# Antibody edits against the J domain of Aquifex aeolicus chaperone protein DnaJ 1

Target sequence: DYYEILGVNRDATKEEIKKAYRKLVRIYHPDINPDPSAQEKFKEINEAYHVLIDDERRSEYDAIL

Starting antibody Fv, numbered sequentially along each chain: VH: QVELVQSGAEVKKPGESLKISCKGSGYTFTLYAIGWVRQAPGKGLEWMGEINPIVDVTEYSPSFQGQVTISADKSISTAYLQWSSLKASDTAMYYCARLYASGTAMLYWGQGTLVTVSS VL: DIALTQPASVSGSPGQSITISCTGTSSDPDFLDRLSWYQQHPGKAPKLMIYEVSKRPSGVSNRFSGSKSGNTASLTISGLQAEDEADYYCSSYDYDLGRFVFGGGTKLTVL

The predicted pose of the binder on its target:
């Protein structure tokens, strides 16, 4: 799930989510990591962040867990 | 060749609204954040905030939170900085810059947009 | 809070080496590892000279070098030339707070 992808708890704050995202970008951004498998990971990280950082999208996601 | 092209200089009066632009080309726009930097006449550089277009997330310096709006239009590879009501103290040069991949540096800068706000 | 402190001015003669300091405070223990230096001539956009403490972008002269020790980063310009006269800013990003910050700037005068 998205929480596992970012490596944060289900009750993570927005600040914890932002911090986790920043760390992962440093590992998987295409300029940092040219490996094709890293590109797929980068896409997953961005998808998880896009959902979990917005109150409405996160609430909707949590409802279907 | 990465290029950031900003909209032209503006002369405005206090209370007017303004939206200035920064168009990126020569790279995948959504892979990089665009930051905005203010420089008042004779003063240093100040980080205002940034937008991450891939996730549509904006971050603001505390000094500028609620004072400006940063946005982007991914379909035309353009970032924006806007004021709903300009003040004389908003007179400054405004630069956009693309953040380096690590989030540690700004290698590519726009040419600057001079905004003059006077009665 | 986070801050980067620079001297207001430094000066040197052509051919000399000079060093500009940038002292940082932050709760992020790696804050200075992401430190960059920018050169700005009057009326021009800033130009990245050094990133990640000591790395030079393509096209930047090897007369520009960066280092750090403790809470202080340094930009060293060797073989000082008249065109090096400019304002210099250090900058870094605090990953805990998600904030980018500039130092106050240092005016370099070549005498």
């Amino acid at each position: 799930d998205y929480y596992e992808i970012l490596g944060v708890n289900r009750d993570a704050t927005k600040e914890e989510i932002k911090k986790a995202y920043r760390k992962l970008v440093r590992i998987y951004h295409p300029d940092i990591n040219p490996d094709p498998s890293a590109q797929e990971k980068f896409k997953e990280i961005n998808e998880a962040y896009h959902v979990l950082i917005d109150d409405e999208r996160r609430s909707e996601y949590d409802a279907i867990l | 060749q990465v290029e950031l092209v900003q909209s032209g200089a503006e002369v405005k009066k206090p209370g007017e609204s303004l939206k200035i632009s920064c168009k990126g080309s020569g790279y995948t726009f959504t892979l990089y954040a665009i930051g905005w930097v203010r420089q008042a006449p004779g003063k240093g550089l100040e980080w205002m905030g940034e937008i991450n277009p891939i996730v549509d997330v904006t971050e603001y310096s505390p000094s500028f939170q609620g004072q400006v709006t940063i946005s982007a239009d991914k379909s035309i590879s353009t970032a924006y900085l806007q004021w709903s009501s300009l003040k004389a103290s908003d007179t400054a040069m405004y630069y956009c810059a693309r953040l380096y991949a690590s989030g540690t540096a700004m290698l590519y800068w726009g040419q600057g947009t001079l905004v003059t706000v006077s009665s | 809070d986070i801050a980067l402190t620079q001297p207001a001015s430094v000066s040197g003669s052509p051919g000399q080496s000079i060093t500009i300091s940038c002292t940082g405070t932050s709760s992020d223990p790696d804050f200075l590892d992401r430190l960059s230096w920018y050169q700005q001539h009057p009326g021009k956009a800033p130009k990245l000279m050094i990133y990640e403490v000591s790395k030079r972008p393509s096209g930047v002269s090897n007369r520009f070098s960066g280092s750090k020790s403790g809470n202080t980063a340094s930009l060293t310009i060797s073989g000082l030339q008249a065109e090096d006269e400019a304002d210099y800013y250090c900058s870094s990003y605090d990953y805990d707070l998600g904030r980018f910050v500039f130092g106050g700037g240092t005016k370099l005068t070549v005498l």

Every structure and binding outcome here was computed, not measured.

## Light-chain Tyr95Asp + Asp96Gln

Light-chain Tyr95 hydrogen-bonded to target Arg22 and Arg26, and Asp96 formed a salt bridge with target Lys19. With Tyr95Asp + Asp96Gln, recognition was predicted to improve, and this mutant became the baseline.

Asp95 formed salt bridges with both arginines, while Gln96 held the lysine by a hydrogen bond. Heavy-chain Glu59 lost its bridge to target Arg22. The new charge pairs may have outweighed those lost.

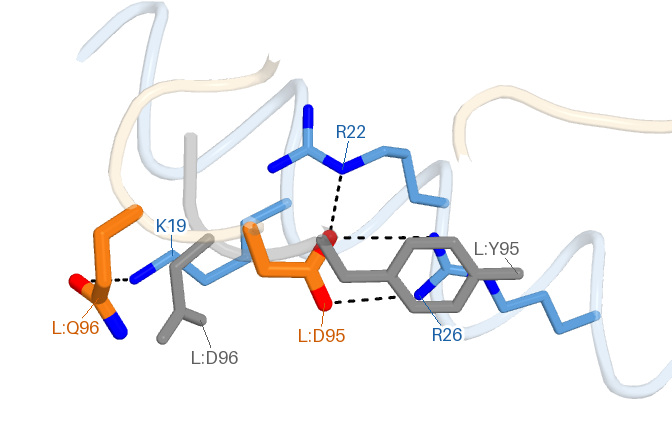
Light-chain Tyr95Asp + Asp96Gln, with old side chains gray, new ones orange, and target Lys19, Arg22 and Arg26 blue. In every panel, a dashed line is a polar contact in that particular model; the text counts only contacts that most of the models share.

## Heavy-chain Leu31Phe + Ser102Arg

Heavy-chain Leu31 and Ser102 made backbone hydrogen bonds to target His29 and Arg26, respectively. When Leu31Phe + Ser102Arg was modeled, it appeared to impair binding severely, and the baseline stood.

Phe31 added packing against target Pro30, Gln39 and Phe42, but Arg102 found no lasting partner. An arginine near target Arg26 may have been repelled, although the two edits were not separated.

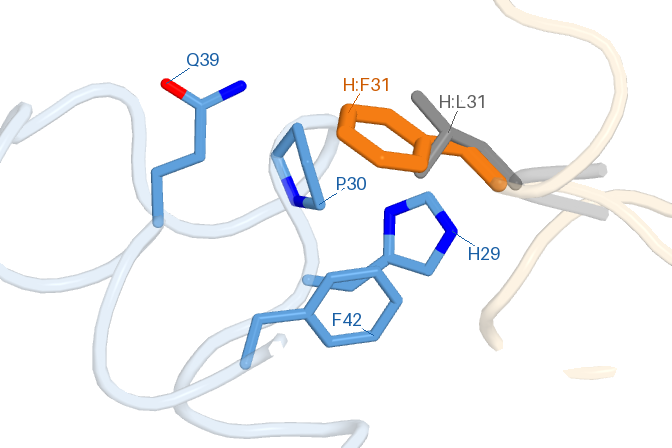
Heavy-chain Leu31Phe with target His29, Pro30, Gln39 and Phe42.

## Heavy-chain Val55Leu

Heavy-chain Val55 rested against Asn46, Tyr49 and His50 on a target helix. For the Val55Leu mutant, predicted binding strength shrank, so valine stayed.

Leucine reached the same residues, but neighboring heavy-chain Ile54 lost contact with target Asn46. The longer side chain probably disturbed a close fit.

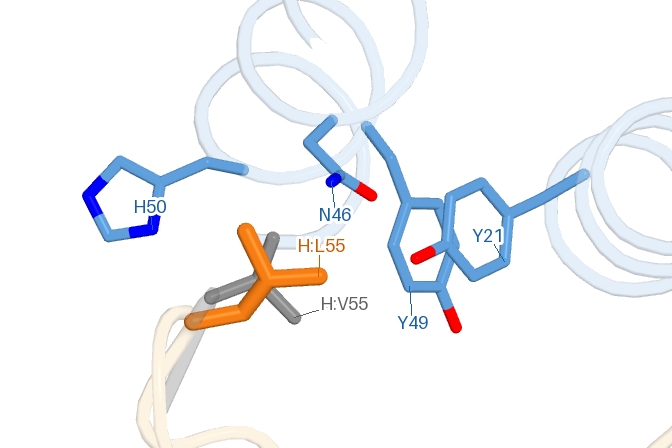
Heavy-chain Val55Leu with target Tyr21, Asn46, Tyr49 and His50.

## Light-chain Gln96Asp

Light-chain Gln96 hydrogen-bonded to target Lys19. In predicted binding, the Gln96Asp mutant was improved, and it became the baseline.

The salt bridge returned, suggesting that the lysine preferred a charged partner to a neutral one. The design now differed from the start only by light-chain Tyr95Asp, which isolated that edit as beneficial.

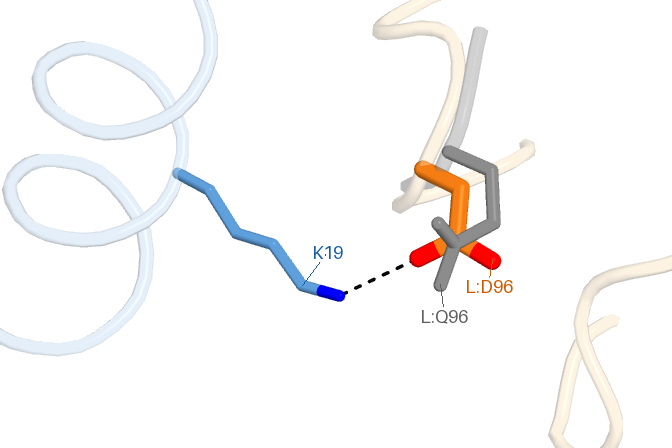
Light-chain Gln96Asp with target Lys19.

## Heavy-chain Ala101Ile + light-chain Gly98Glu

Heavy-chain Ala101 lay against target His29 and Ile32, while light-chain Gly98 only grazed target Arg22. With Ala101Ile + Gly98Glu, recognition was predicted to deteriorate sharply, and neither edit was kept.

Glu98 bridged to target Lys18 and Arg22, but Ile101 left the loop for target Tyr21 and Val25. The new salt bridges apparently could not offset a shifted fit, though either edit could have caused the shift.

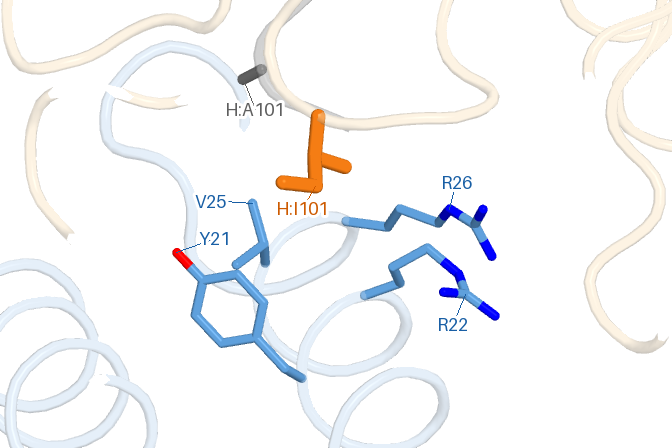
Heavy-chain Ala101Ile with target Tyr21, Arg22, Val25 and Arg26, the old binder laid onto the new pose.

## Heavy-chain Ala101Gln

Ala101Gln alone replaced the heavy-chain alanine touching target His29 and Ile32. When modeled, it appeared to impair binding and was dropped.

Glutamine held on to Ile32 but lost His29. A long polar side chain probably sat less snugly against this target loop than a methyl group did.

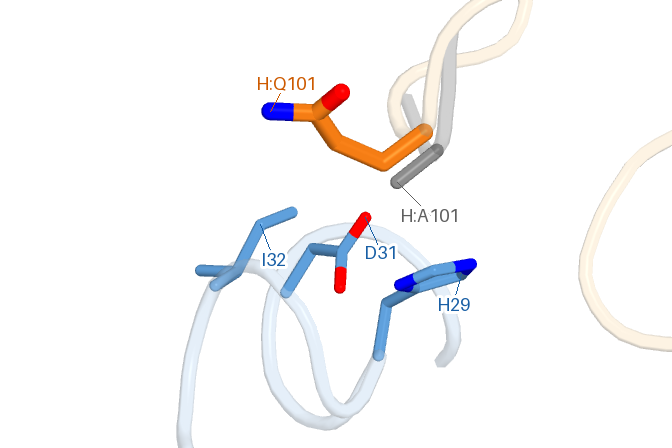
Heavy-chain Ala101Gln with target His29, Asp31 and Ile32.

## Heavy-chain Leu31Tyr

In this baseline, heavy-chain Leu31 touched target Phe42 and made a backbone hydrogen bond to target His29. For the Leu31Tyr mutant, predicted binding strength persisted at about the same level, and leucine stayed.

Tyrosine kept both contacts and also reached target Pro30. A backbone bond can survive a change of side chain, which may explain the tolerance.

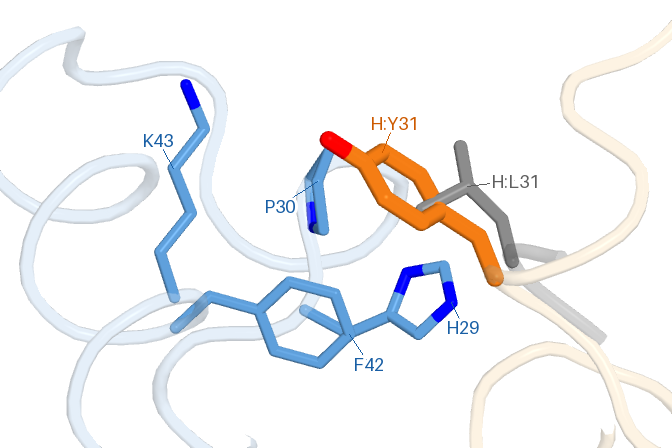
Heavy-chain Leu31Tyr with target His29, Pro30, Phe42 and Lys43.

## Heavy-chain Tyr32Ser + Val55Thr

Heavy-chain Tyr32 leaned on target His29 and Asp31, hydrogen-bonding to the latter, and Val55 met target Asn46, Tyr49 and His50. In predicted binding, the Tyr32Ser + Val55Thr mutant was greatly impaired, and it was discarded.

Ser32 merely brushed target His29, and Thr55 lost target Asn46. Both edits removed nonpolar surface, so packing probably suffered at two sites at once.

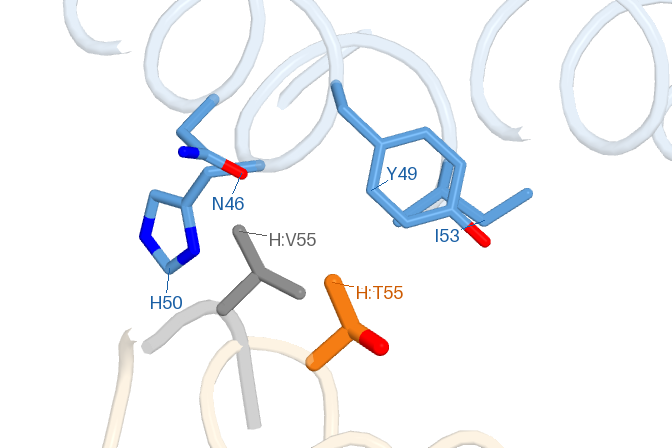
Heavy-chain Val55Thr with target Asn46, Tyr49, His50 and Ile53.

## Heavy-chain Ala101Phe

Heavy-chain Ala101 still touched target His29 and Ile32. With Ala101Phe, recognition was expected to deteriorate, so alanine remained.

The ring retained both partners and added target Asp31, so the contacts did not explain the loss. Taken with the isoleucine and glutamine mutants, the result suggested limited room.

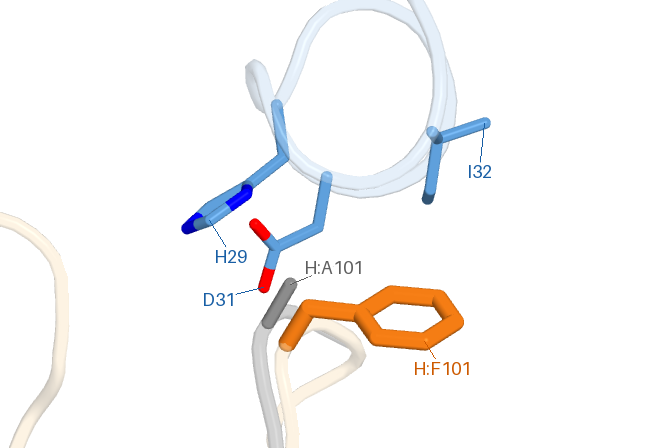
Heavy-chain Ala101Phe with target His29, Asp31 and Ile32.

## Light-chain Asp95Trp

Light-chain Asp95 formed salt bridges with target Arg22 and Arg26. The modeled Asp95Trp edit appeared to impair binding greatly and was not adopted.

Tryptophan lay against target Lys19 instead, and heavy-chain Ser102 lost its bond to target Arg26. A large neutral ring was apparently a poor substitute for negative charge on this basic helix.

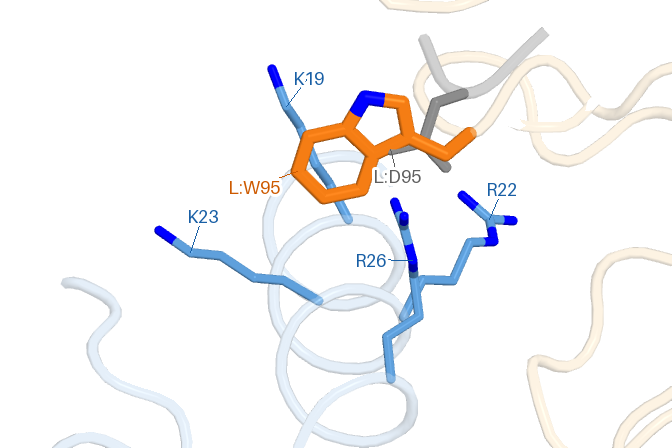
Light-chain Asp95Trp with target Lys19, Arg22, Lys23 and Arg26.

## Heavy-chain Val55Phe + light-chain Asp95Tyr

Heavy-chain Val55 contacted target Asn46, Tyr49 and His50, and light-chain Asp95 paired with target Arg22 and Arg26. For the Val55Phe + Asp95Tyr mutant, computed binding strength shrank markedly, and the baseline held.

Phe55 lost target Tyr49, while Tyr95 traded the salt bridges for packing against target Lys19, Arg22 and Lys23. Although other antibody acids engaged the arginines, both edits plausibly hurt, given the earlier mutants at these positions.

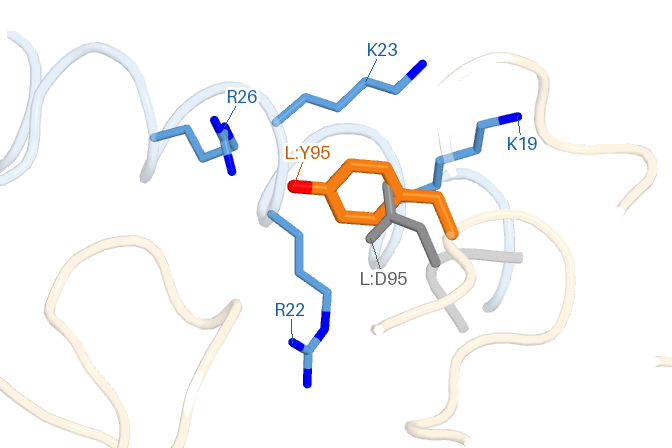
Light-chain Asp95Tyr with target Lys19, Arg22, Lys23 and Arg26.

## Heavy-chain Ser102Tyr

Heavy-chain Ser102 made a backbone hydrogen bond to target Arg26. In modeled binding, the Ser102Tyr mutant was impaired, and serine stayed.

Tyrosine kept that bond and added packing against target Val25 and His29. However, heavy-chain Ala101 lost target His29, and light-chain Asp95 lost its bridge to target Arg22. The ring seemed to gain contacts at other residues' expense.

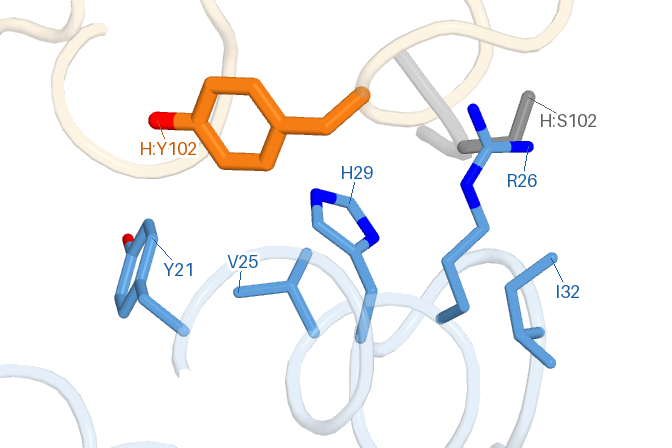
Heavy-chain Ser102Tyr with target Tyr21, Val25, Arg26, His29 and Ile32.

## Light-chain Tyr93Arg

Light-chain Tyr93 lay against target Arg22. With Tyr93Arg, recognition was predicted to deteriorate, and the edit was set aside.

The new arginine sat close to target Arg22 and Arg26, probably replacing favorable aromatic packing with charge repulsion.

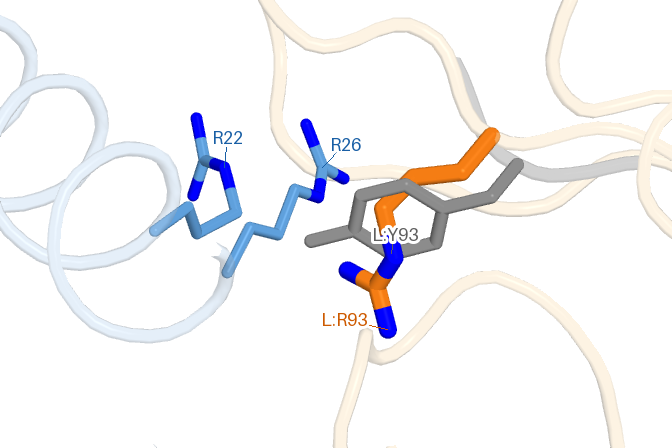
Light-chain Tyr93Arg with target Arg22 and Arg26.

## Heavy-chain Tyr32Ser

Tyr32Ser alone removed the heavy-chain side chain that touched target His29 and hydrogen-bonded to target Asp31. As modeled, it appeared to impair binding, leaving the baseline in place.

Serine scarcely reached either residue, and heavy-chain Ala101 also lost its loop contacts, so tyrosine may have steadied this whole patch. The loss was smaller than with Tyr32Ser + Val55Thr, implying that Val55Thr had carried its own cost.

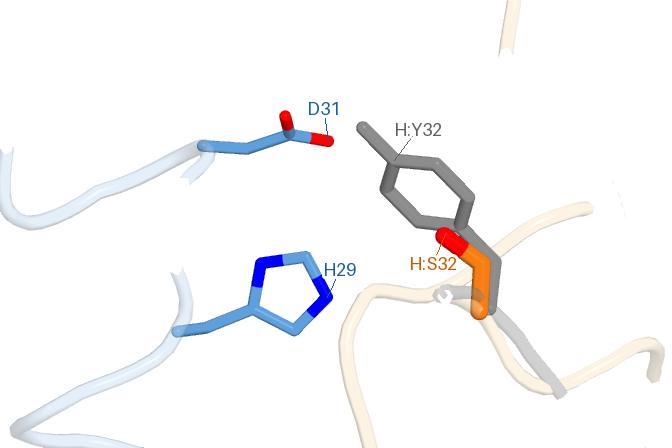
Heavy-chain Tyr32Ser with target His29 and Asp31.

## Heavy-chain Ala33Trp

Heavy-chain Ala33 had no consistent contact with the target. For the Ala33Trp mutant, predicted binding strength grew, and it became the baseline.

Tryptophan settled against target Arg22 and Val25. That arginine exchanged its bonds to light-chain Asp95 for a salt bridge with heavy-chain Glu50 and a backbone hydrogen bond with heavy-chain Gly103. Here, bulk probably filled unused space.

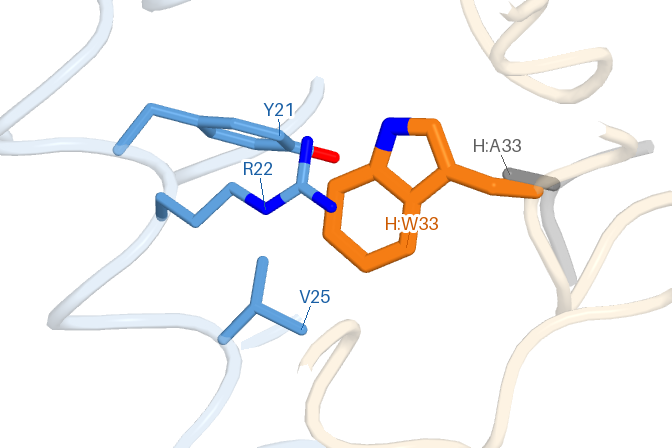
Heavy-chain Ala33Trp with target Tyr21, Arg22 and Val25.

## Heavy-chain Tyr100Thr

Heavy-chain Tyr100 lacked a stable partner on the target. In predicted binding, the Tyr100Thr mutant was improved, and it became the baseline.

Threonine had no steady partner either, and heavy-chain Ala101 lost contact with target Asp31, so the contacts did not explain the gain. An effect on the antibody loop's shape was one possibility.

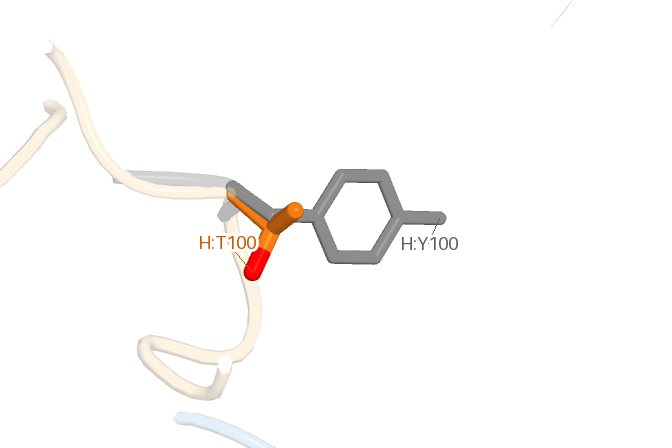
Heavy-chain Tyr100Thr, with no target residue close enough to draw.

## Light-chain Pro29Lys + Arg34Tyr

Light-chain Pro29 made no regular target contact, while Arg34 sat near the like-charged target Arg26. With Pro29Lys + Arg34Tyr, recognition was predicted to continue essentially unaltered, and the baseline was retained.

Tyr34 packed against and hydrogen-bonded to target Arg26, Lys29 stayed unengaged, and heavy-chain Tyr32 lost its packing against target Asp31. Gains and losses may have canceled, but neither edit was tested alone.

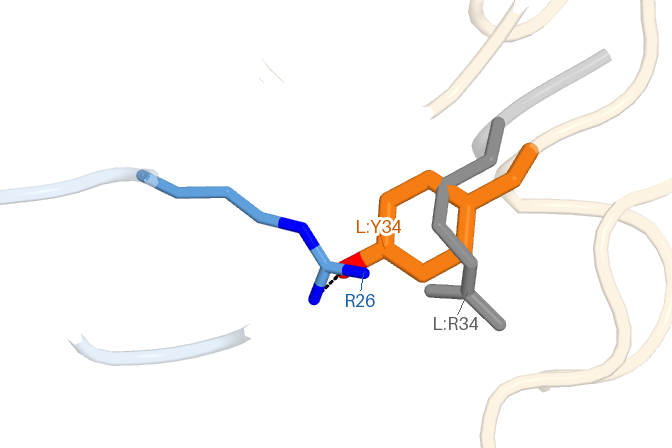
Light-chain Arg34Tyr with target Arg26.

## Light-chain Tyr95Asp + heavy-chain Ala33Trp + Tyr100Thr

The best design carried these three edits. It had a confidently modeled interface and was predicted to bind far better than the start.

Final sequence: VH: QVELVQSGAEVKKPGESLKISCKGSGYTFTLYWIGWVRQAPGKGLEWMGEINPIVDVTEYSPSFQGQVTISADKSISTAYLQWSSLKASDTAMYYCARLTASGTAMLYWGQGTLVTVSS VL: DIALTQPASVSGSPGQSITISCTGTSSDPDFLDRLSWYQQHPGKAPKLMIYEVSKRPSGVSNRFSGSKSGNTASLTISGLQAEDEADYYCSSYDDDLGRFVFGGGTKLTVL

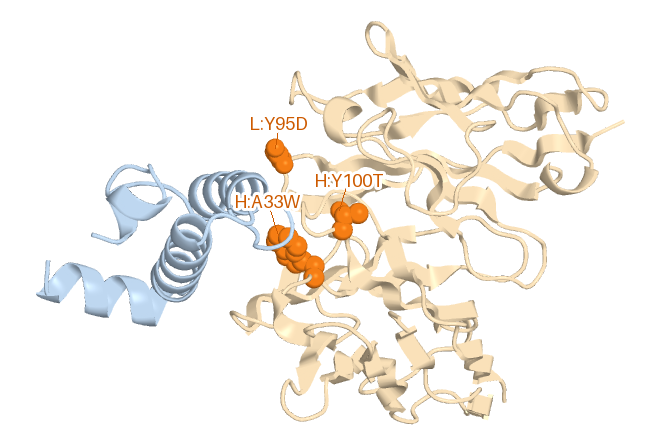
The final complex, with the target pale blue, the antibody pale orange, and side chains differing from the start as orange spheres.

## What the predictions favored

Against the target's basic helix, the predictions favored acids: light-chain Asp95 for target Arg26, light-chain Asp96 for target Lys19, and the unedited heavy-chain Glu50 and Glu59 for target Arg22 and Lys18. Aromatic rings at heavy-chain 33 and light-chain 93 supplied packing around target Arg22.

Around the target's His29 loop, they favored tyrosine at heavy-chain 32 and small residues at 101 and 102. Heavy-chain 31 accepted leucine or tyrosine, and threonine outranked tyrosine at 100 for unclear reasons. Against target Asn46, Tyr49 and His50, compact, nonpolar valine suited heavy-chain 55 best.

They disfavored new positive charge beside the target's arginines, loss of the acids at light-chain 95 and 96, and added bulk where a small residue already fitted, even when it brought extra contacts.